The binder, an antibody Fv, covers a patch of a TusA-family sulfurtransferase from an Acetobacteraceae bacterium. The patch consists of a loop, the helix that follows it and part of a second helix. All structures and binding outcomes here are computed, and none is measured.

Target sequence: MLSFMPHHTPKNIPTAFLDARKLRCPMPSVHLRMKLDHLVPGQTLEMLGCGETALSNAKTLLAMLHYPAPETLSHDTKTDEWKILIPAKRA

Starting design: VH: EVKLVESGGGLVQPGGSLRLSCATSGFTFNGHLMAWVRQPPGKALEWLAFILNLGGTSTTDYSASVKGRFTISRDNSQSILYLQMNTLRAEDSATYYCARGTISTPFFAYWGQGTLVTVSA VL: QVLMTQTPLSLPVSLGDQASISCRSSQSLSDDVSAALLEWYLQKPGQSPKLLIYKVSERYSGVPDRFSGSGSGTDFTLKISRVEAEDLGVYYCFQAANDTPTFGGGTKLEIK

Predicted starting complex, target first:
Amino acid sequence: MLSFMPHHTPKNIPTAFLDARKLRCPMPSVHLRMKLDHLVPGQTLEMLGCGETALSNAKTLLAMLHYPAPETLSHDTKTDEWKILIPAKRA
Amino acid sequence: EVKLVESGGGLVQPGGSLRLSCATSGFTFNGHLMAWVRQPPGKALEWLAFILNLGGTSTTDYSASVKGRFTISRDNSQSILYLQMNTLRAEDSATYYCARGTISTPFFAYWGQGTLVTVSA
Amino acid sequence: QVLMTQTPLSLPVSLGDQASISCRSSQSLSDDVSAALLEWYLQKPGQSPKLLIYKVSERYSGVPDRFSGSGSGTDFTLKISRVEAEDLGVYYCFQAANDTPTFGGGTKLEIK
Repeated sequence: MLSFMPHHTPKNIPTAFLDARKLRCPMPSVHLRMKLDHLVPGQTLEMLGCGETALSNAKTLLAMLHYPAPETLSHDTKTDEWKILIPAKRA
Repeated sequence: EVKLVESGGGLVQPGGSLRLSCATSGFTFNGHLMAWVRQPPGKALEWLAFILNLGGTSTTDYSASVKGRFTISRDNSQSILYLQMNTLRAEDSATYYCARGTISTPFFAYWGQGTLVTVSA
Repeated sequence: QVLMTQTPLSLPVSLGDQASISCRSSQSLSDDVSAALLEWYLQKPGQSPKLLIYKVSERYSGVPDRFSGSGSGTDFTLKISRVEAEDLGVYYCFQAANDTPTFGGGTKLEIK
């Protein structure tokens, strides 16, 4: 047993990925919703994006869909590019 | 019942301005994707602009044909969508529709009846 | 920018015929999840457009099952298994899978 993690993604399910850095309104939010709808149970999603507004919209959409708050993995203040990890949906 | 009603169309001279309104009812206004789409007489549909309002923040995008001349906006308290059209040209003559989608697809689930704009000297 | 080309421009039919309308994009409508942003609309004479199909193949509420959508990549098709008089009008495809939303040029379905 490598870990005692109580609540985590099932092993052998790779994290899904969305690069929304070059998408324009409303496409970051649209693509996020489409990706979320196709995740298998327990799958996490990593998302790249740009700008505070797109990040705020992503967080608001996740809250409306009852996802846990995403974890910010990086945020480059110079380019305003960000990367978030979206946990698996809770019941 | 979802309702979209455009108004504000009319005759205007080239270089003029006009503001279109889309009165909405029958749904929660915040959290929906709204759009303007036009159709010149006898021609195809052309998407003009999107506005998305999530959590009190509005984000917008425009087609290249109108960017810099047209502005989409919303009054969430009155449930009205606007299109401010400046520097109008003859090629802007069309029926203008407002439409409502969801946060994702479909993009134009509900349409108004349209309002006619004629740009003529 | 993605261009959407519809063929044919005009499709004369007899009532009861099968009809097939093509929509081609100038670029692949990208990965499997994002390619689902293709839609079909019908505009009957003197009316506003109405949604028929979204996500390539999903019929909107109230749309008869004689309408079906299919396709992937660059090539998409709307089929009507038996044309009825209420199906006449102009059909538009629409994409937003890539950066700029665009409608196709339209296909007029009309009686021979």

Numbering runs sequentially along each chain and follows no antibody scheme. Residues marked heavy-chain or light-chain belong to the binder, and all others to the target.

At the start, heavy-chain F50 and L52 rest against target P26, and heavy-chain D61 forms a salt bridge with R24. Heavy-chain L54 meets N57 and M64 on the second helix. CDR-H3 and CDR-L1 share the first helix, around V30, H31 and M34. Each round makes swaps in the best design so far, called the incumbent.

## Round 1

Heavy-chain L52M/S104Y with light-chain T100L is classed as affinity-reducing in the prediction. Heavy-chain M52 extends the leucine's contact with target P26 to S29 and N57. Heavy-chain Y104 keeps R33, adds M34 and hydrogen-bonds to D37, while light-chain L100 gives up a faint contact with R24. The added contacts bring no net benefit, and the loss cannot be assigned to any one swap.

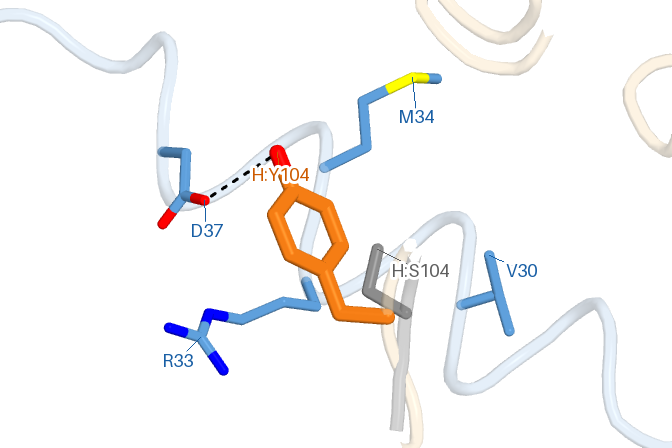
Heavy-chain S104Y with target V30, R33, M34 and D37, showing the old side chain in gray, the new one in orange and the target's residues in blue. Each close-up shows one of several predicted models, with close polar atoms joined by dashes; the text counts only contacts that most of the models share.

## Round 2

With heavy-chain L33V/L52N/S104W, the binder is predicted to hold the target more loosely. Heavy-chain V33 firms up a marginal contact with target P26, and heavy-chain W104 lies against R33 as the serine does. Heavy-chain N52 trades P26 for a hydrogen bond to S29. Lost nonpolar packing or the tryptophan's bulk could be responsible, but neither is tested alone.

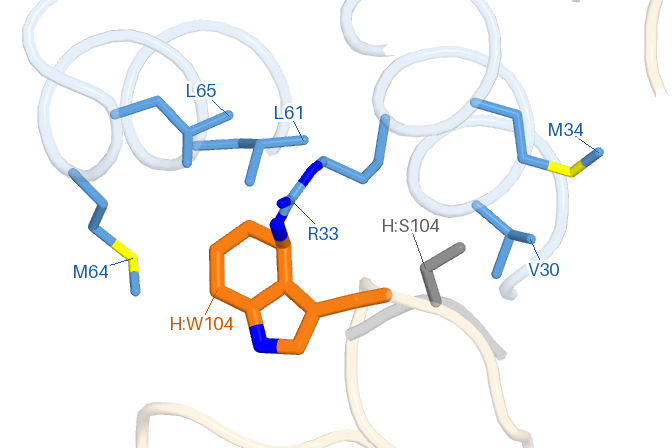
Heavy-chain S104W with target V30, R33, M34, L61, M64 and L65.

## Round 3

The binder with heavy-chain T59R and light-chain S34M is a far weaker predicted hit than the incumbent. In CDR-H2, the threonine only grazes target C25, T53 and N57, whereas the arginine presses against C25 and N57 and hydrogen-bonds to the latter. Light-chain M34 newly reaches H31. These gains do not explain the drop, though a long, charged side chain may be hard to accommodate beside C25.

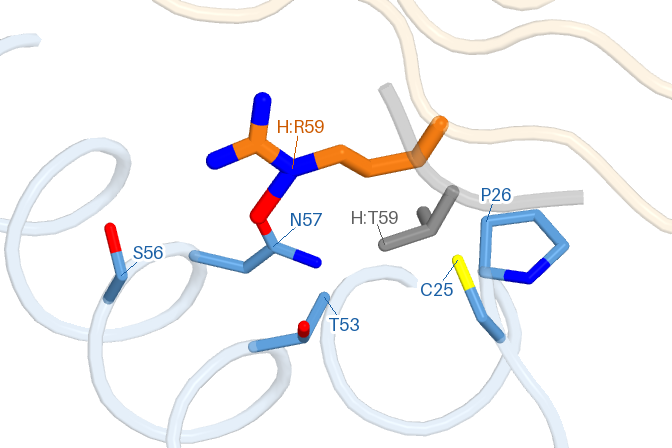
Heavy-chain T59R with target C25, P26, T53, S56 and N57.

## Round 4

Light-chain S30L is predicted to be affinity-enhancing. Neither serine nor leucine makes steady contact with the target from this CDR-L1 position, so any effect is presumably indirect, perhaps through the shape of the loop. The swap is carried forward in the new incumbent.

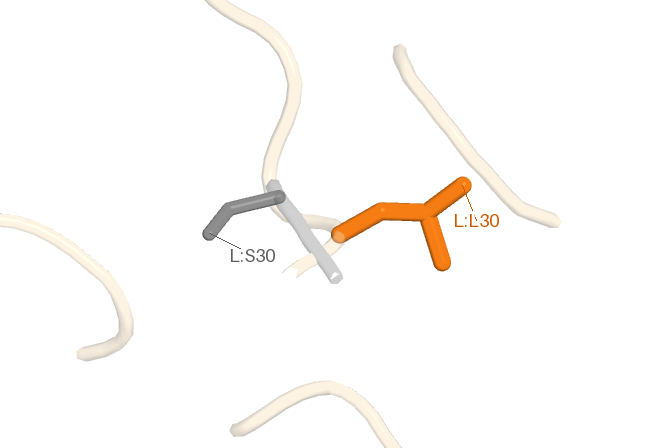
Light-chain S30L, with no target residue near enough to draw.

## Round 5

For heavy-chain L54N, the prediction is much looser binding. The leucine at this CDR-H2 position lies against target N57, T60 and M64. Asparagine, similar in size but polar, only brushes N57 and T60 and loses M64. Light-chain K55 also leaves M34. This stretch of the second helix appears to need a well-fitted nonpolar partner.

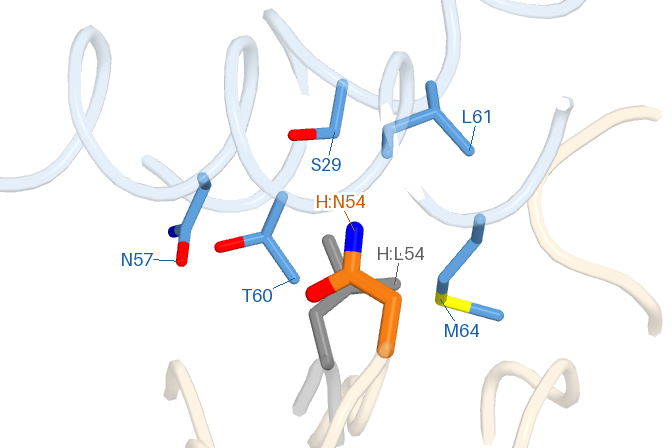
Heavy-chain L54N with target S29, N57, T60, L61 and M64.

## Round 6

Heavy-chain L54W/T105M with light-chain L37M gives a far weaker hit in the model. Heavy-chain W54 keeps target T60 and M64 but exchanges N57 for L61. Heavy-chain M105 adds R33 to its M34 contact, and light-chain M37 adds V30 to H31 and M34. Meanwhile, light-chain A96 loses a backbone hydrogen bond to H31. The larger side chains may disturb the fit, although their individual effects are unknown.

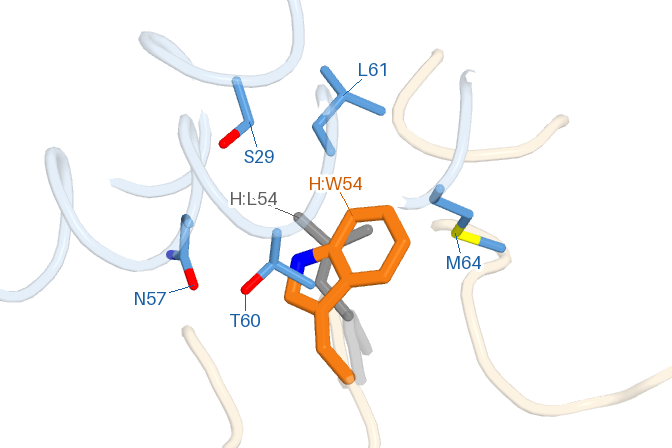
Heavy-chain L54W with target S29, N57, T60, L61 and M64.

## Round 7

Light-chain A35K is classed as affinity-reducing by the calculation. Neither residue steadily touches the target, yet the interface shifts. Heavy-chain S104 leaves target R33, light-chain K55 leaves M34, and light-chain A96 loses its hydrogen bond to H31. New contacts form elsewhere with V30 and M34, but heavy-chain K67 also approaches the like-charged R24. The cost in this design seems to come from that rearrangement.

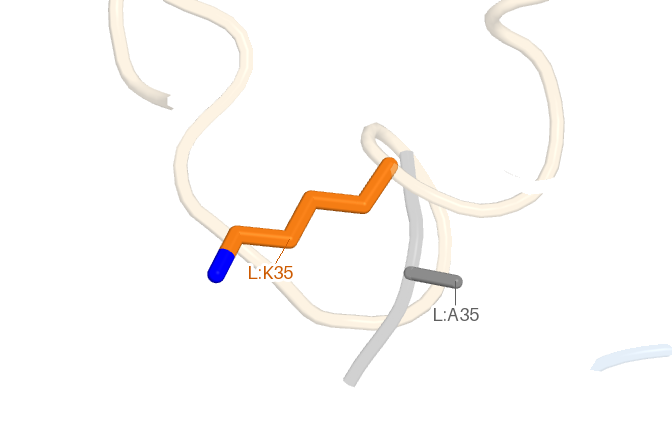
Light-chain A35K, with the old binder laid onto the new pose and no target residue near enough to draw.

## Round 8

With heavy-chain G55D, the binder is expected to bind more loosely. The glycine skims target T60 and M64, while the aspartate sits against T60 alone. It brings a charge beside heavy-chain L54 without gaining a salt bridge, and it restricts the CDR-H2 backbone. Either could account for the result.

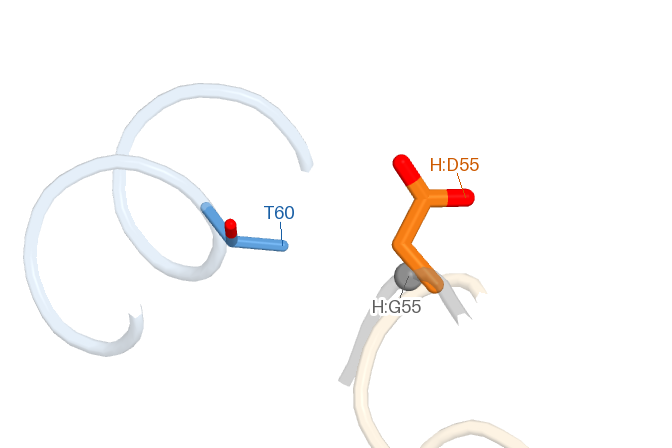
Heavy-chain G55D with target T60.

## Round 9

The binder with heavy-chain T59H and light-chain V33L is computed to be a far weaker hit. The histidine keeps the hydrogen bond that the incumbent's threonine makes to target N57 and adds packing against C25 and N57. Light-chain V33 nestles against M34 and K35, but leucine retains only a trace of the M34 contact. That loss is a plausible cause. So is crowding at heavy-chain position 59, which round 3 also enlarges.

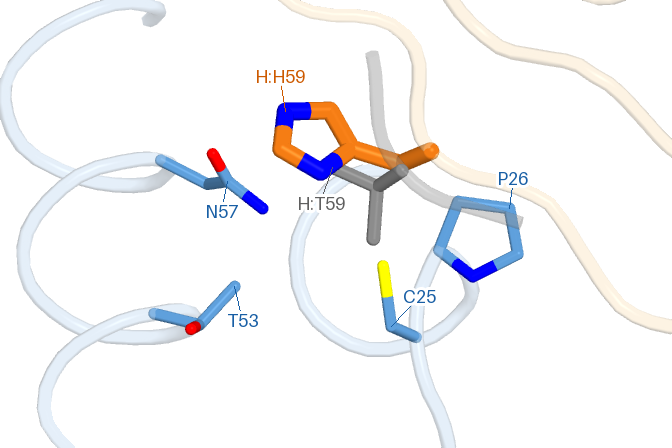
Heavy-chain T59H with target C25, P26, T53 and N57.

## Round 10

Light-chain V33R falls in the affinity-reducing class, as modelled. The arginine loses the valine's hold on target M34 and K35 and finds no steady replacement. Across the interface, heavy-chain L54 leaves M64 and heavy-chain T59 loses its hydrogen bond to N57, though other contacts form around C25 and P26. Together with round 9, this suggests that compact valine fits here better than a longer side chain. Arginine may also be repelled by K35.

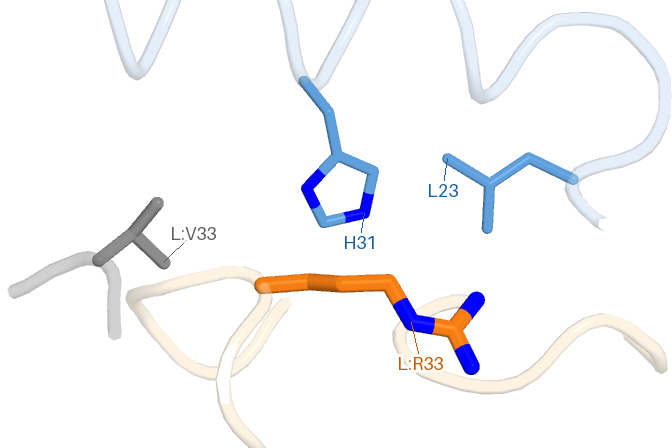
Light-chain V33R with target L23 and H31, the old binder laid onto the new pose.

## Round 11

For heavy-chain G56N with light-chain A36S, the model predicts tighter binding. Heavy-chain position 56 has no steady target contact before or after. Light-chain S36 brushes target M34, as the alanine does, and now H38 too. The clearer gains are nearby: heavy-chain S104 settles against V30 and M34, and light-chain S34 hydrogen-bonds to H31. The pair may seat the loops better on the first helix, and both swaps enter the incumbent.

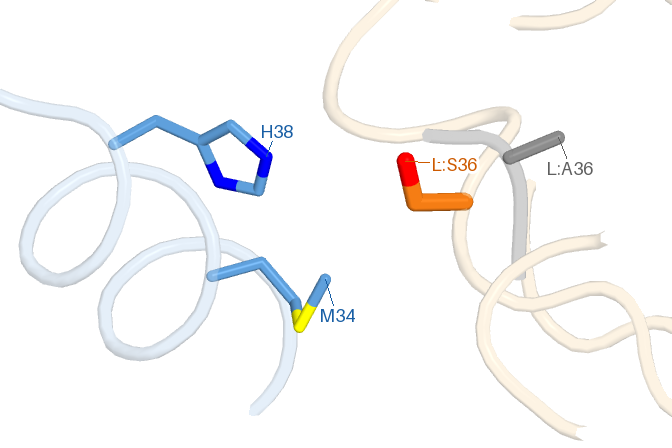
Light-chain A36S with target M34 and H38.

## Round 12

The binder with light-chain T100S is a weaker predicted hit than the incumbent. This CDR-L3 threonine now hydrogen-bonds to target R24, which serine hardly reaches despite keeping the hydroxyl. Light-chain L37 also loses V30. Threonine's methyl group may help orient the hydroxyl in this pose.

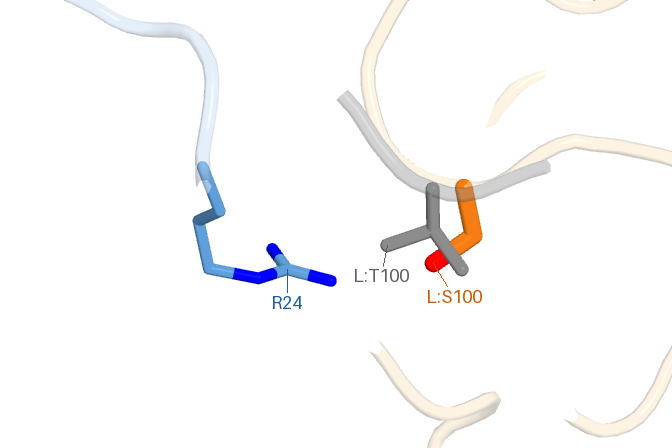
Light-chain T100S with target R24.

## Round 13

Heavy-chain F29L with light-chain A35K/L37F is predicted to be about affinity-neutral. Heavy-chain position 29 and light-chain position 35 stay clear of the target, and light-chain F37 covers target V30, H31 and M34 as the leucine does. Heavy-chain S104 exchanges its M34 contact for a hydrogen bond to the V30 backbone. Heavy-chain T59 loses its bond to N57, and light-chain D31 its salt bridge with K35. The changes appear to balance, and the incumbent stays.

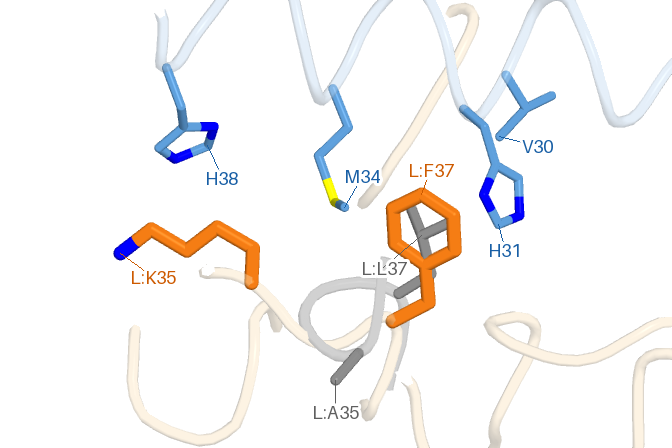
Light-chain A35K/L37F with target V30, H31, M34 and H38.

## Round 14

With light-chain L37F alone, modelled binding is about the same as the incumbent's. The ring again meets target V30, H31 and M34, so this largely nonpolar spot seems to accept either side chain. Light-chain S36 closes in on M34 as heavy-chain S104 leaves it, and the light-chain D31 salt bridge with K35 is lost. The swap is not adopted here.

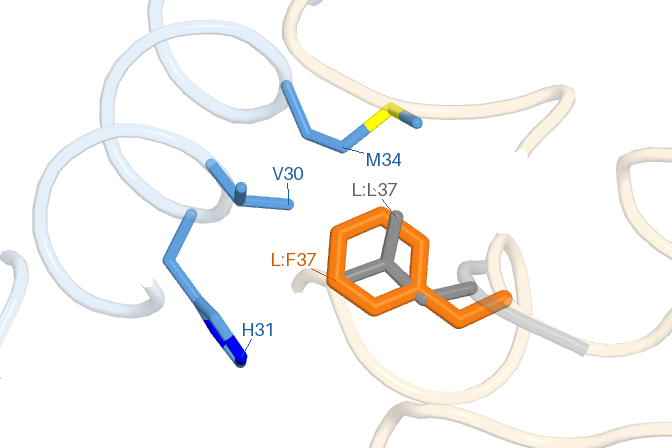
Light-chain L37F with target V30, H31 and M34.

## Round 15

The binder with heavy-chain N53T and light-chain A35K/L37F is computed to be a stronger hit. Heavy-chain position 53 and light-chain position 35 make no steady target contact before or after, and light-chain F37 keeps target V30, H31 and M34. Heavy-chain S104 trades M34 for the V30 backbone hydrogen bond, light-chain S36 gains M34, and the salt bridge with K35 again breaks.

Comparison with round 13 hints that heavy-chain N53T helps, perhaps by shaping CDR-H2, but that round also carries heavy-chain F29L, so the credit is uncertain. All three swaps are carried forward, including the lysine that scores as a predicted loss in round 7.

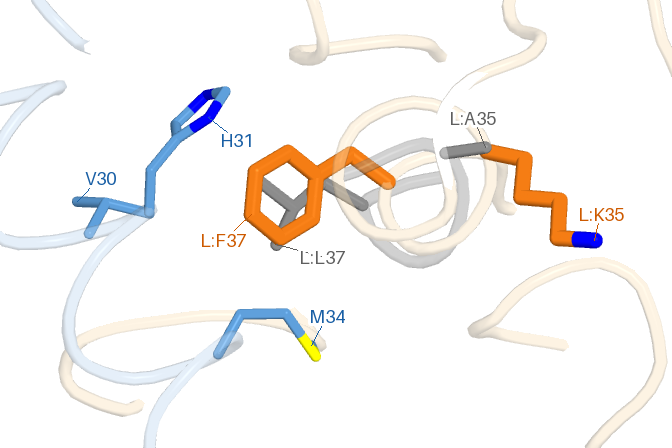
Light-chain A35K/L37F with target V30, H31 and M34.

## Round 16

Light-chain N98G is classed as roughly affinity-neutral in the prediction. The CDR-L3 asparagine has no steady target contact, and glycine only skims target M27. Little seems to depend on this side chain, and the incumbent stays.

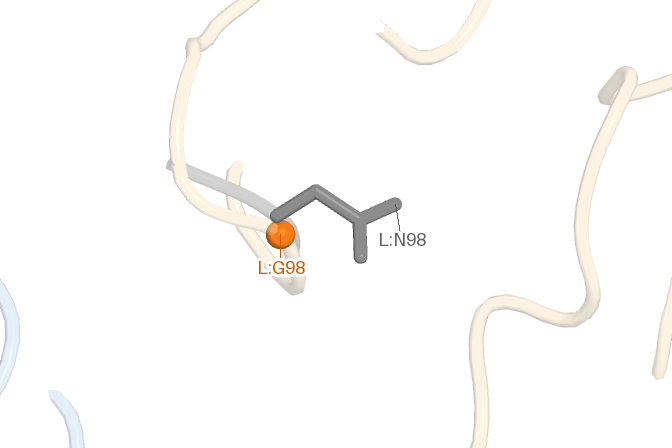
Light-chain N98G, with no target residue near enough to draw.

## Round 17

With light-chain N98G/T100S, the binder is expected to bind much like the incumbent. The glycine lightly brushes target L23, M27 and H31, while threonine and serine both only graze R24. Unlike in round 12, the threonine has no hydrogen bond to lose, which may be why serine is tolerated. Neither swap is kept.

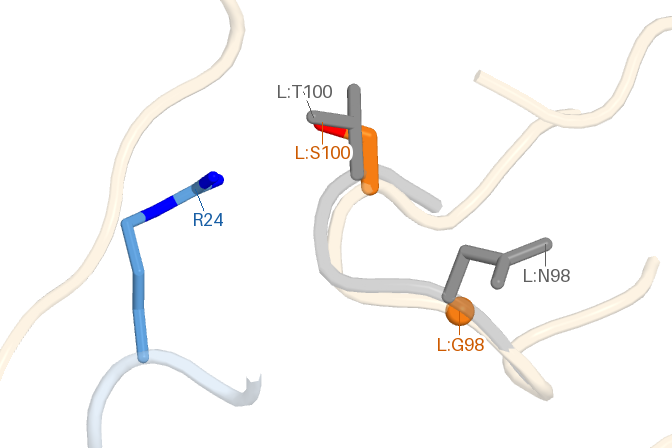
Light-chain N98G/T100S with target R24.

## The final design

The best design is the one from round 15, carrying heavy-chain N53T/G56N and light-chain S30L/A35K/A36S/L37F. Its predicted binding is far better than the starting design's, and its interface is modelled with confidence.

Final sequence: VH: EVKLVESGGGLVQPGGSLRLSCATSGFTFNGHLMAWVRQPPGKALEWLAFILTLGNTSTTDYSASVKGRFTISRDNSQSILYLQMNTLRAEDSATYYCARGTISTPFFAYWGQGTLVTVSA VL: QVLMTQTPLSLPVSLGDQASISCRSSQSLLDDVSKSFLEWYLQKPGQSPKLLIYKVSERYSGVPDRFSGSGSGTDFTLKISRVEAEDLGVYYCFQAANDTPTFGGGTKLEIK

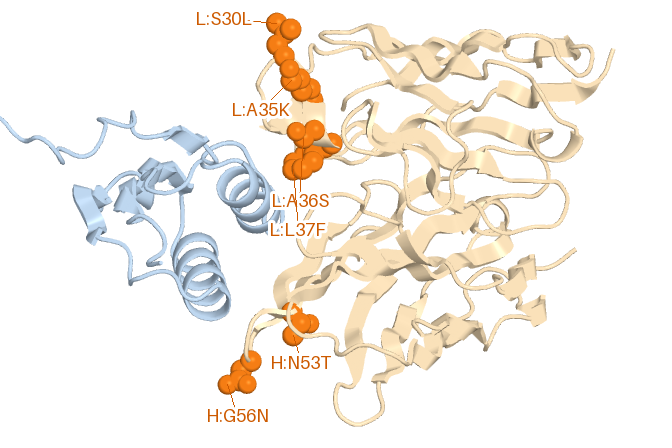
The whole final complex, with the target in pale blue, the binder in pale orange and the side chains that differ from the start as orange spheres.

## What this target wants

The predictions favor close, mostly nonpolar cover of the first helix. Target V30, H31 and M34 accept leucine or phenylalanine at light-chain position 37, and M34 and K35 suit a compact valine at light-chain position 33. Heavy-chain I103, T105 and F107 complete the cover, with heavy-chain S104 bonding to the V30 backbone.

On the second helix, they favor leucine at heavy-chain position 54 against target N57, T60 and M64, with glycine after it. Around the loop, heavy-chain F50, L52 and T59 meet M27, P26 and C25. Target R24 pairs with the acidic heavy-chain D61 and light-chain D99, though no round tests those salt bridges directly. Threonine is the safer choice at light-chain position 100.

The predictions argue against asparagine at heavy-chain position 54, aspartate at heavy-chain position 55 and arginine at light-chain position 33. Bulkier residues at heavy-chain positions 54, 59 and 104 also look unpromising, although they appear only in combinations. Added contacts alone are a poor guide here: most retained swaps sit in CDR-H2 and CDR-L1 with little direct target contact, where they may help position the residues that carry the interface.